User: The target is Type IV prepilin.

Target sequence: METSNIQTVVTNAQQLKQTQGGYNFTSGTTMTGTLIQQGGAPKAGWTIQGTASSGTGTMWNSYGGQVVMAPVASNGFNNGFSVTTQKVPQADCISIATQLGSGGAFSAISINSTDYSDGLVSAEDAGKACTADTGMTGNNTLVFTHNG

Starting minibinder: QSLSIQDRTKFVLEELKRKGPKSSKEMRAVAKETFERVIRRAAENGDDDIASEYFDANGNLKEAVMDADYYAVLMSARNILKKQQ

This is the structural model for those sequences.
Amino acid sequence: METSNIQTVVTNAQQLKQTQGGYNFTSGTTMTGTLIQQGGAPKAGWTIQGTASSGTGTMWNSYGGQVVMAPVASNGFNNGFSVTTQKVPQADCISIATQLGSGGAFSAISINSTDYSDGLVSAEDAGKACTADTGMTGNNTLVFTHNG
Amino acid sequence: QSLSIQDRTKFVLEELKRKGPKSSKEMRAVAKETFERVIRRAAENGDDDIASEYFDANGNLKEAVMDADYYAVLMSARNILKKQQ
Repeated sequence: METSNIQTVVTNAQQLKQTQGGYNFTSGTTMTGTLIQQGGAPKAGWTIQGTASSGTGTMWNSYGGQVVMAPVASNGFNNGFSVTTQKVPQADCISIATQLGSGGAFSAISINSTDYSDGLVSAEDAGKACTADTGMTGNNTLVFTHNG
Repeated sequence: QSLSIQDRTKFVLEELKRKGPKSSKEMRAVAKETFERVIRRAAENGDDDIASEYFDANGNLKEAVMDADYYAVLMSARNILKKQQ
């Protein structure tokens, strides 16, 4: 469910791209708030905090980690964005990274402190990187960067 | 008067150029430290948009938001460096 929700926000965030300047937001908070305001958050599994219509709402995954969409600049303007999801347990971190890192859909993936600049993540790679849990609590951070 | 995302990216870019980190881990550390310093200075100087963005009512850093934004800014700075070659 988490992988489909990540794919949903990536698809819906592309509707926020402006003809001039791309993803013209001042921060991840404003991009995320606008996504939520326009109805782009997933319909199930994730939680919205705050008033969705306000433009200042926040989005939280099923593990209680905050999810943030943030603009990424290239070629002189914000033509891409990242999706950050947090507090992910090890087993789900490996599964999500392997699934989303197998098809070339993202220009870059990050797991905790490890970068995958080609956006490709094998299960072996994910197993080595998804190691940030604290006790029984998920603590892995994944970032998926989309160009376009 | 508010600090733009381009300004934040520029500060990170210039610090990466100045320190010349050799590894991805070192680059992340430089970027995170620089980003946090820049937003704290902006908040202290009366940038209310930055202050409310990254700091809660008690003045504590909103770490989840800061972590996402510093990395996005780092990716932007890396893209600029790649383009300049």

Every structure and binding outcome here comes from computation rather than experiment.

What happens when the binder takes Y71G and N79F?

Model: Predicted affinity decreases sharply. In helix 4 of the starting binder, our baseline, Tyr71 rests against target Ser110 and Val143 and hydrogen-bonds to target Asp115. Binder Asn79 bonds to the target's Ala73 backbone. The variant has no reliable bound structure. Glycine removes the ring and phenylalanine removes the amide, so either could be responsible.

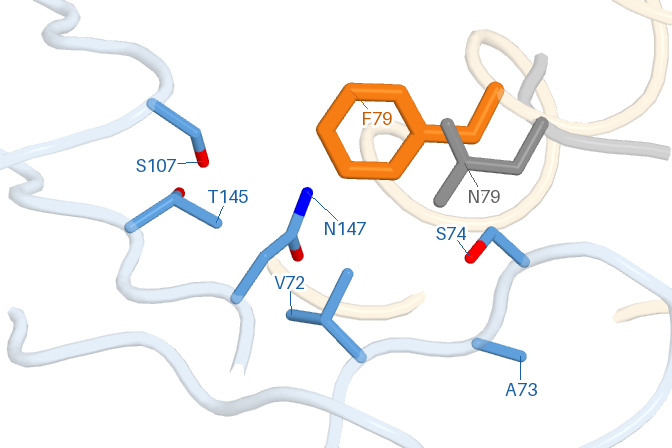
N79F near target Val72, Ala73 and Ser74, with the old side chain gray, the new one orange and target residues blue. Throughout, dashed lines are the polar contacts of just the one model drawn; some don't hold up in repeat predictions, and the text doesn't count them.

User: What about E53Q with Y54N?

Model: This pair is predicted to bind worse. In helix 3, binder Glu53 hydrogen-bonds to target Ser27 and Thr29, while binder Tyr54 only grazes that serine. Neither replacement keeps a steady contact. Binder Arg8, Ser24 and Arg28 also lose hydrogen bonds, suggesting a wider shift that new contacts from helix 1 do not offset.

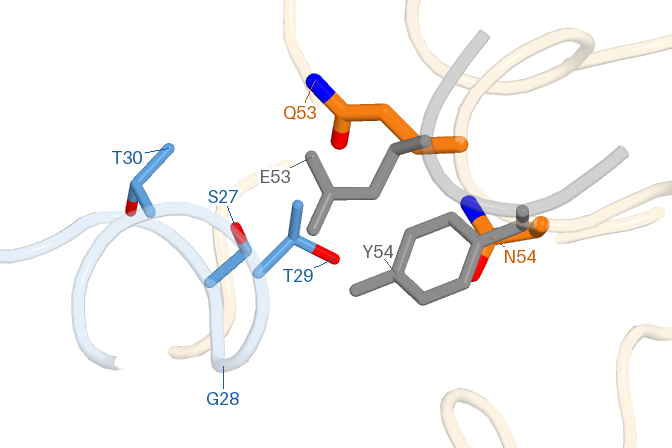
E53Q and Y54N beside target Ser27, Gly28 and Thr29.

User: And D69N with K83N?

Model: They are expected to hurt. Binder residue 69 still hydrogen-bonds to the target's Gly28 backbone, and binder residue 83 to target Asn75, so the contacts do not explain the decline. Each substitution removes a charge, which may matter.

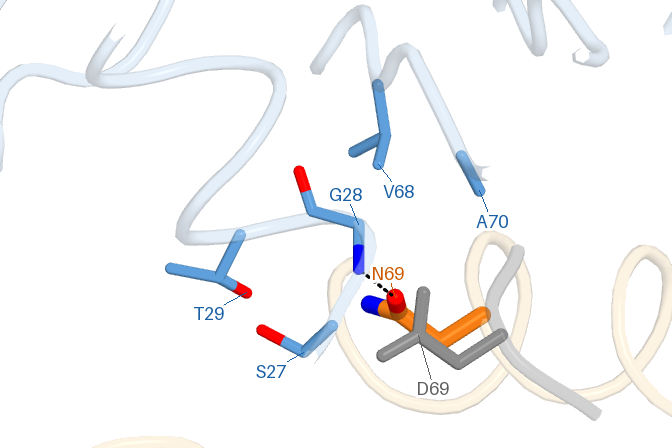
D69N near target Gly28, Thr29 and Val68.

User: How do S24F and R28E fare in helix 2?

Model: Predicted affinity decreases. Binder Arg28 forms a salt bridge with target Asp115 and hydrogen-bonds to target Ser110 and the Asn112 and Ser113 backbone. Glutamate bonds only to Ser113. Binder Phe24 lies against Asp115 where serine made a hydrogen bond, and binder Tyr71 loses its bond there too. Taking partners from a carboxylate while adding negative charge nearby is probably costly.

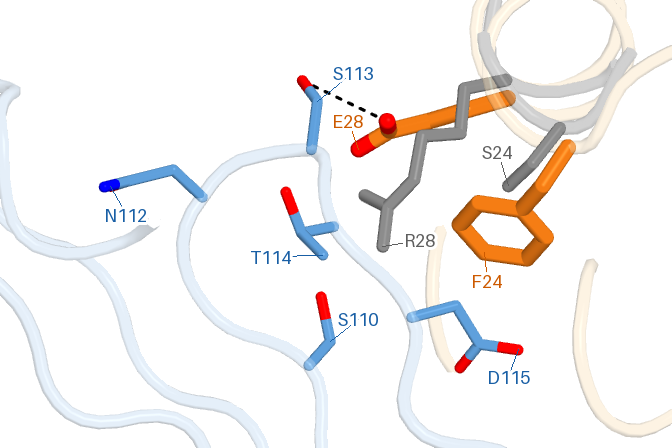
R28E and S24F with target Ser110, Ser113 and Asp115.

User: What do R28Y and A68L do?

Model: The design is predicted to bind far worse, with no dependable placement on the target. Tyrosine cannot reproduce binder Arg28's salt bridge. Binder Ala68 nestles against the target's strand residues Val68 and Thr84, where leucine may be too large. This step cannot separate those possibilities.

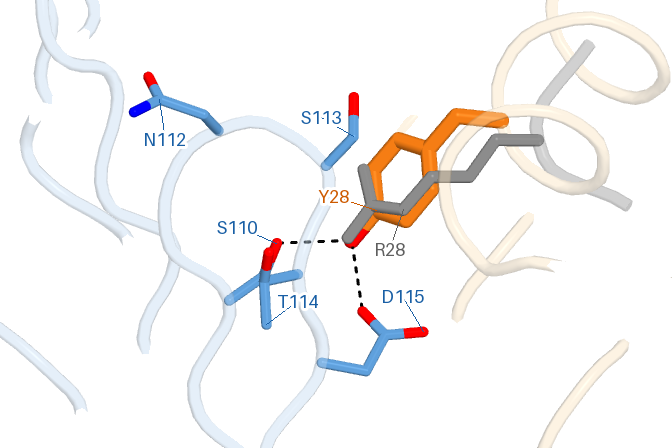
R28Y near target Ser110, Asn112 and Asp115.

User: Next is E53H with D69Y.

Model: These are expected to hurt badly, and no trustworthy complex emerges. In the baseline, binder Glu53 and Asp69 hydrogen-bond to the target stretch from Ser27 to Thr29. Rings may fit poorly there, especially a tyrosine replacing a short side chain that meets the backbone.

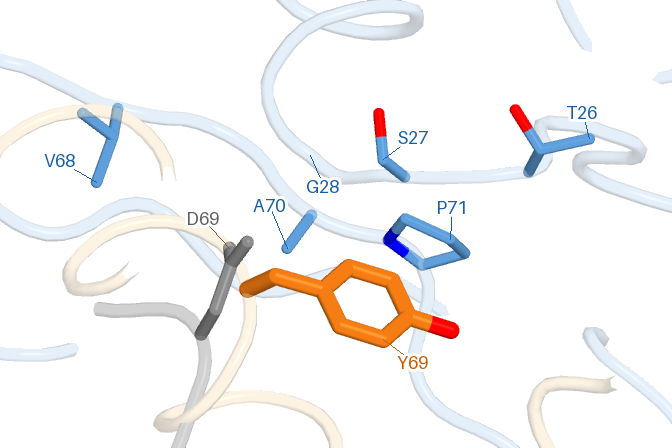
D69Y beside target Ser27, Gly28 and Val68.

User: What about R8V and Y71M?

Model: Predicted affinity is essentially unchanged, and the starting design remains the baseline. Binder Val8 loses arginine's hydrogen bond to the target's Thr26 backbone. Binder Met71 keeps contact with target Val143 but gives up Ser110 and Asp115. Meanwhile, binder Ser4 and Ile5 gain interactions with target Thr26, and binder Ala72 with target Ala70. These may compensate, or nonpolar contact may be much of what position 71 needs.

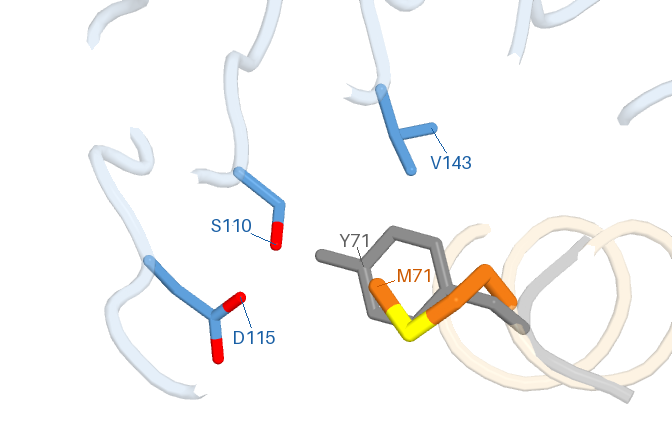
Y71M with target Ser110, Asp115 and Val143.

User: And S24Y with R78K?

Model: That variant is predicted to bind worse. Binder Lys78 preserves arginine's salt bridge to target Asp115, but binder Tyr24 trades serine's hydrogen bond for packing, and binder Arg28 loses its salt bridge. As with phenylalanine, a ring at position 24 seems to disturb the polar network around this aspartate.

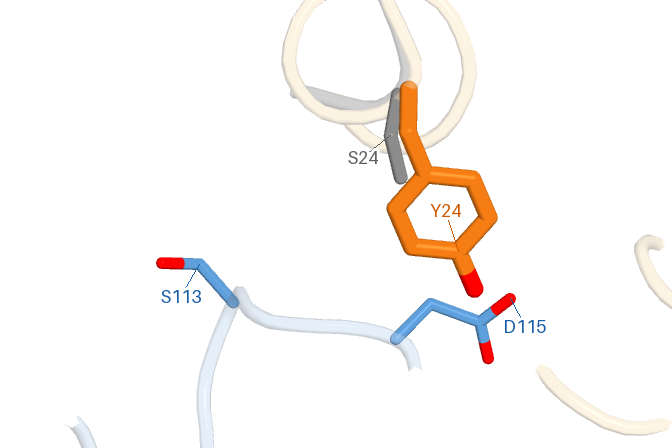
S24Y beside target Ser113 and Asp115.

User: How about R8K and N79M?

Model: Predicted affinity decreases steeply. Binder Lys8 retains the bond to the target's Thr26 backbone. Binder Met79 still touches target Ser74 but loses the bond to the Ala73 backbone, and binder Met75 loses its packing against target Val72. The missing amide is the likelier cause, since methionine cannot anchor this loop in the same way.

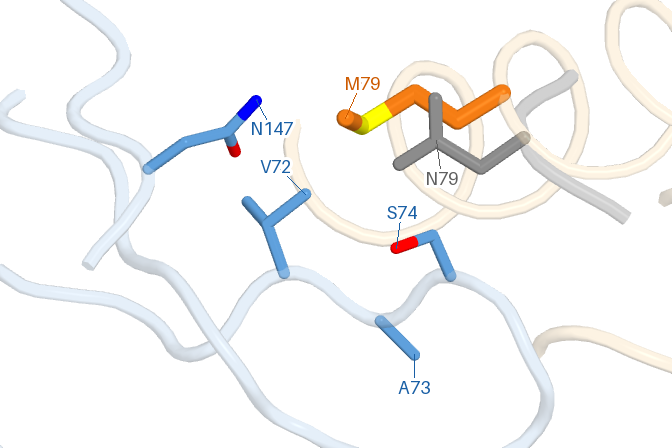
N79M near target Val72, Ala73 and Ser74.

User: What follows from T9I and K83E?

Model: Predicted affinity increases, and this becomes the baseline. Binder Ile9 brushes target Ala73, whereas threonine had no steady contact. Binder Lys83 hydrogen-bonded to target Asn75; glutamate bonds to that residue's backbone and lies against target Ser74. A carboxylate can accept a bond from a backbone NH, which may suit this loop, though either substitution could contribute. The gain comes despite looser contact between binder Met75 and target Val72.

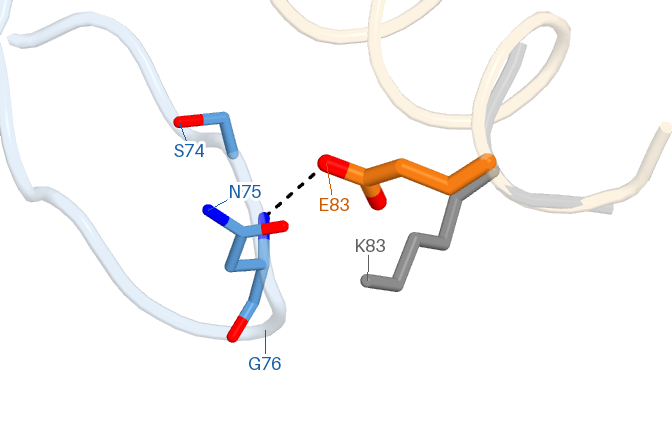
K83E with target Ser74, Asn75 and Gly76.

User: From there, what do D69H and A72W do?

Model: They are expected to hurt greatly, leaving the bound arrangement uncertain. Binder Ala72 lightly touches target Ala70, Pro71, Val72 and Ser82, probably with too little room for tryptophan. Histidine may also fail to replace binder Asp69's bond to target Gly28.

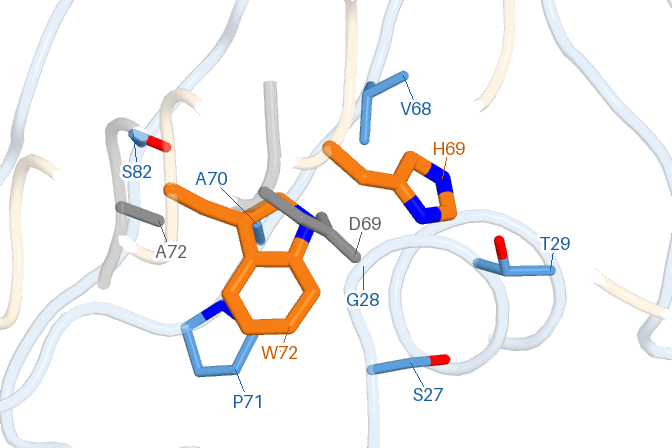
A72W and D69H near target Gly28, Ala70, Pro71 and Ser82.

User: And D69L with N79L?

Model: This design is predicted to bind much worse and finds no convincing fit. Binder Asp69 and Asn79 hydrogen-bond to the target backbone at Gly28 and Ala73, respectively. Leucine has a similar branched shape but no polar group, suggesting that shape alone is insufficient at one or both sites.

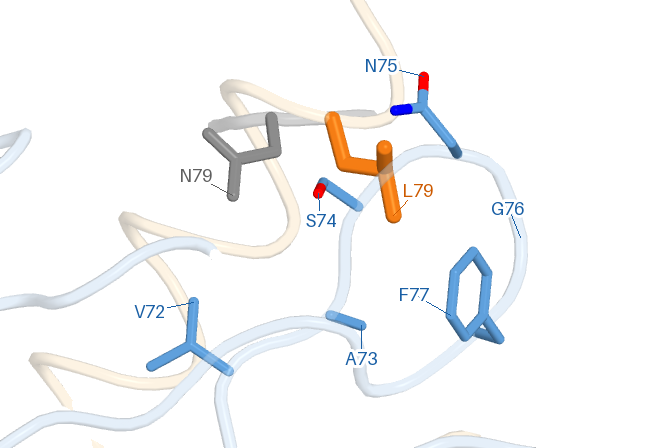
N79L, laid onto the earlier design's pose, beside target Ala73, Ser74 and Asn75.

User: What about I5E and M75Q?

Model: The pair is expected to help, and both join the baseline. In helix 1, binder Glu5 keeps isoleucine's contact with target Thr26 and adds a hydrogen bond to target Asn78. Binder Met75 only skimmed target Val72, Ala108 and Thr145, whereas glutamine sits against Thr145 and hydrogen-bonds to it. These polar matches plausibly outweigh binder Glu53's lost bond to the target's Thr29 backbone.

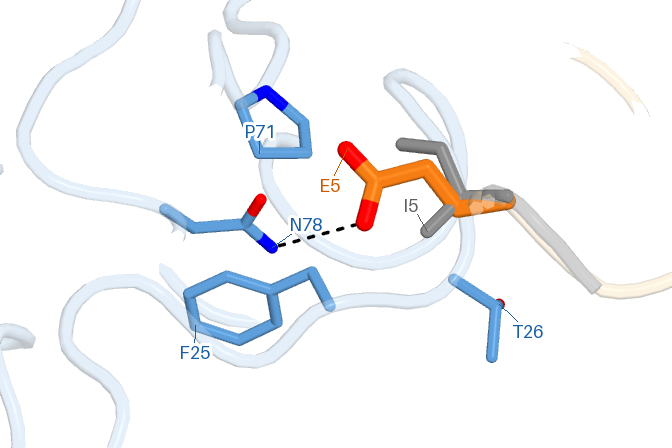
I5E with target Thr26, Pro71 and Asn78.

User: How do A68M and Y71F fare?

Model: Predicted affinity decreases drastically, and the binder cannot be placed reliably. Phenylalanine lacks the hydroxyl that binder Tyr71 offers target Asp115, but so did the methionine tolerated earlier. That points tentatively to binder Met68 crowding target Val68 and Thr84, as leucine may have done.

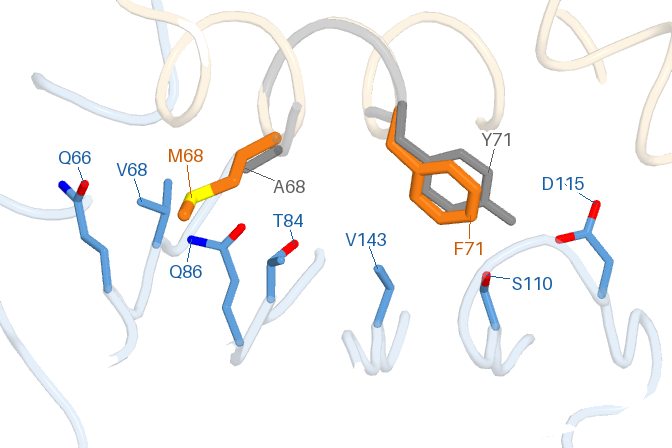
A68M and Y71F near target Val68, Thr84, Asp115 and Val143.

User: Next is D69T with E83R.

Model: The result is predicted to bind far worse. Binder Thr69 only grazes target Gly28 and Val68, losing aspartate's hydrogen bond. Binder Arg83 bonds to target Asn75, but no longer to its backbone. Binder Glu5 and Arg8 also lose their bonds to target Asn78 and Thr26. Threonine may lack the necessary reach, although the charge reversal could contribute too.

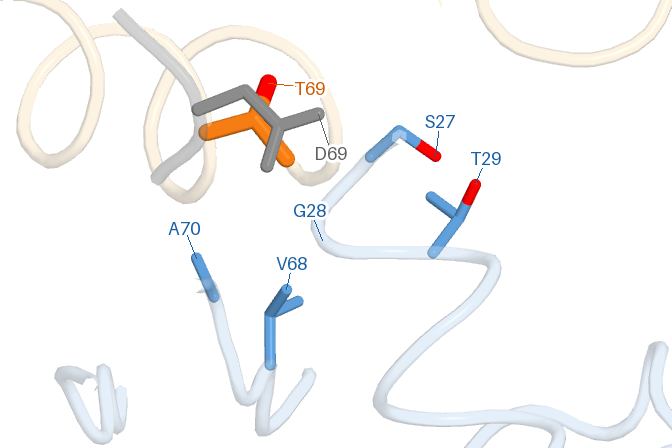
D69T beside target Gly28, Thr29 and Val68.

User: What do E5F and E53A do?

Model: The design is predicted to bind better and becomes the baseline. Binder Phe5 gives up the bond to target Asn78 but lies against target Thr26 and Pro71, while binder Gln6 takes over bonding to Asn78. Aromatic rings often pack well against proline, which may help here. Binder Ala53 loses glutamate's side-chain bonds to target Ser27 and Thr29, yet bonds to Thr29 through its own backbone. Neither substitution can be credited alone.

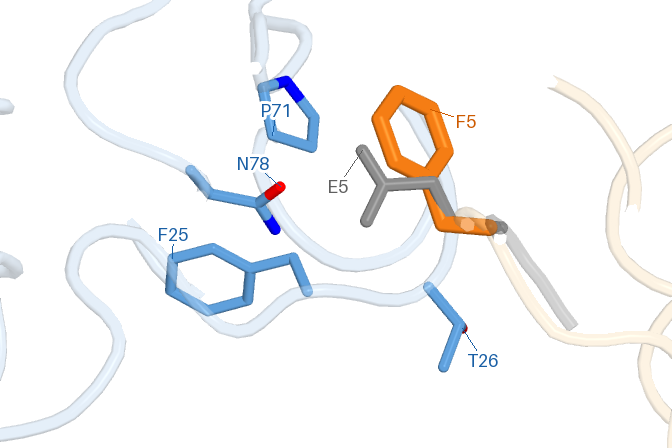
E5F with target Phe25, Thr26, Pro71 and Asn78.

User: Which design is best overall?

Model: This baseline, which is predicted to bind far better than the start and has a confidently modelled interface. Relative to the start, it carries I5F, T9I, E53A, M75Q and K83E.

Its sequence: QSLSFQDRIKFVLEELKRKGPKSSKEMRAVAKETFERVIRRAAENGDDDIASAYFDANGNLKEAVMDADYYAVLQSARNILKEQQ

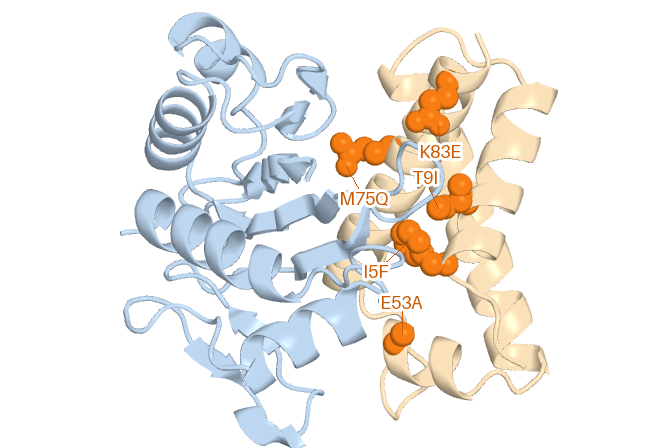
The whole final complex, with the target pale blue, the binder pale orange and side chains that differ from the start as orange spheres.

User: What does this target want from a binder?

Model: The predictions favor a close-fitting helix 4 with polar anchors, though paired substitutions make each position's role an inference. On the binder, they favor Asp69, Asn79 and Glu83 for bonding to the target backbone at Gly28, Ala73 and Asn75, and Gln75 for target Thr145. Binder positions 68 and 72 appear best kept small, while 71 seems to need enough nonpolar bulk to reach target Val143.

Around target Asp115, they favor binder Ser24, Arg28 and Arg78, a small hydrogen-bond donor alongside positive charges. Binder position 5 accepts varied chemistry, with phenylalanine against target Thr26 and Pro71 in the best design, where alanine suffices at binder position 53.

They disfavor rings at binder position 24, replacing Arg28, added bulk at 68 or 72, and nonpolar side chains at 79. Every step that replaces binder Asp69, even with asparagine, lowers predicted affinity.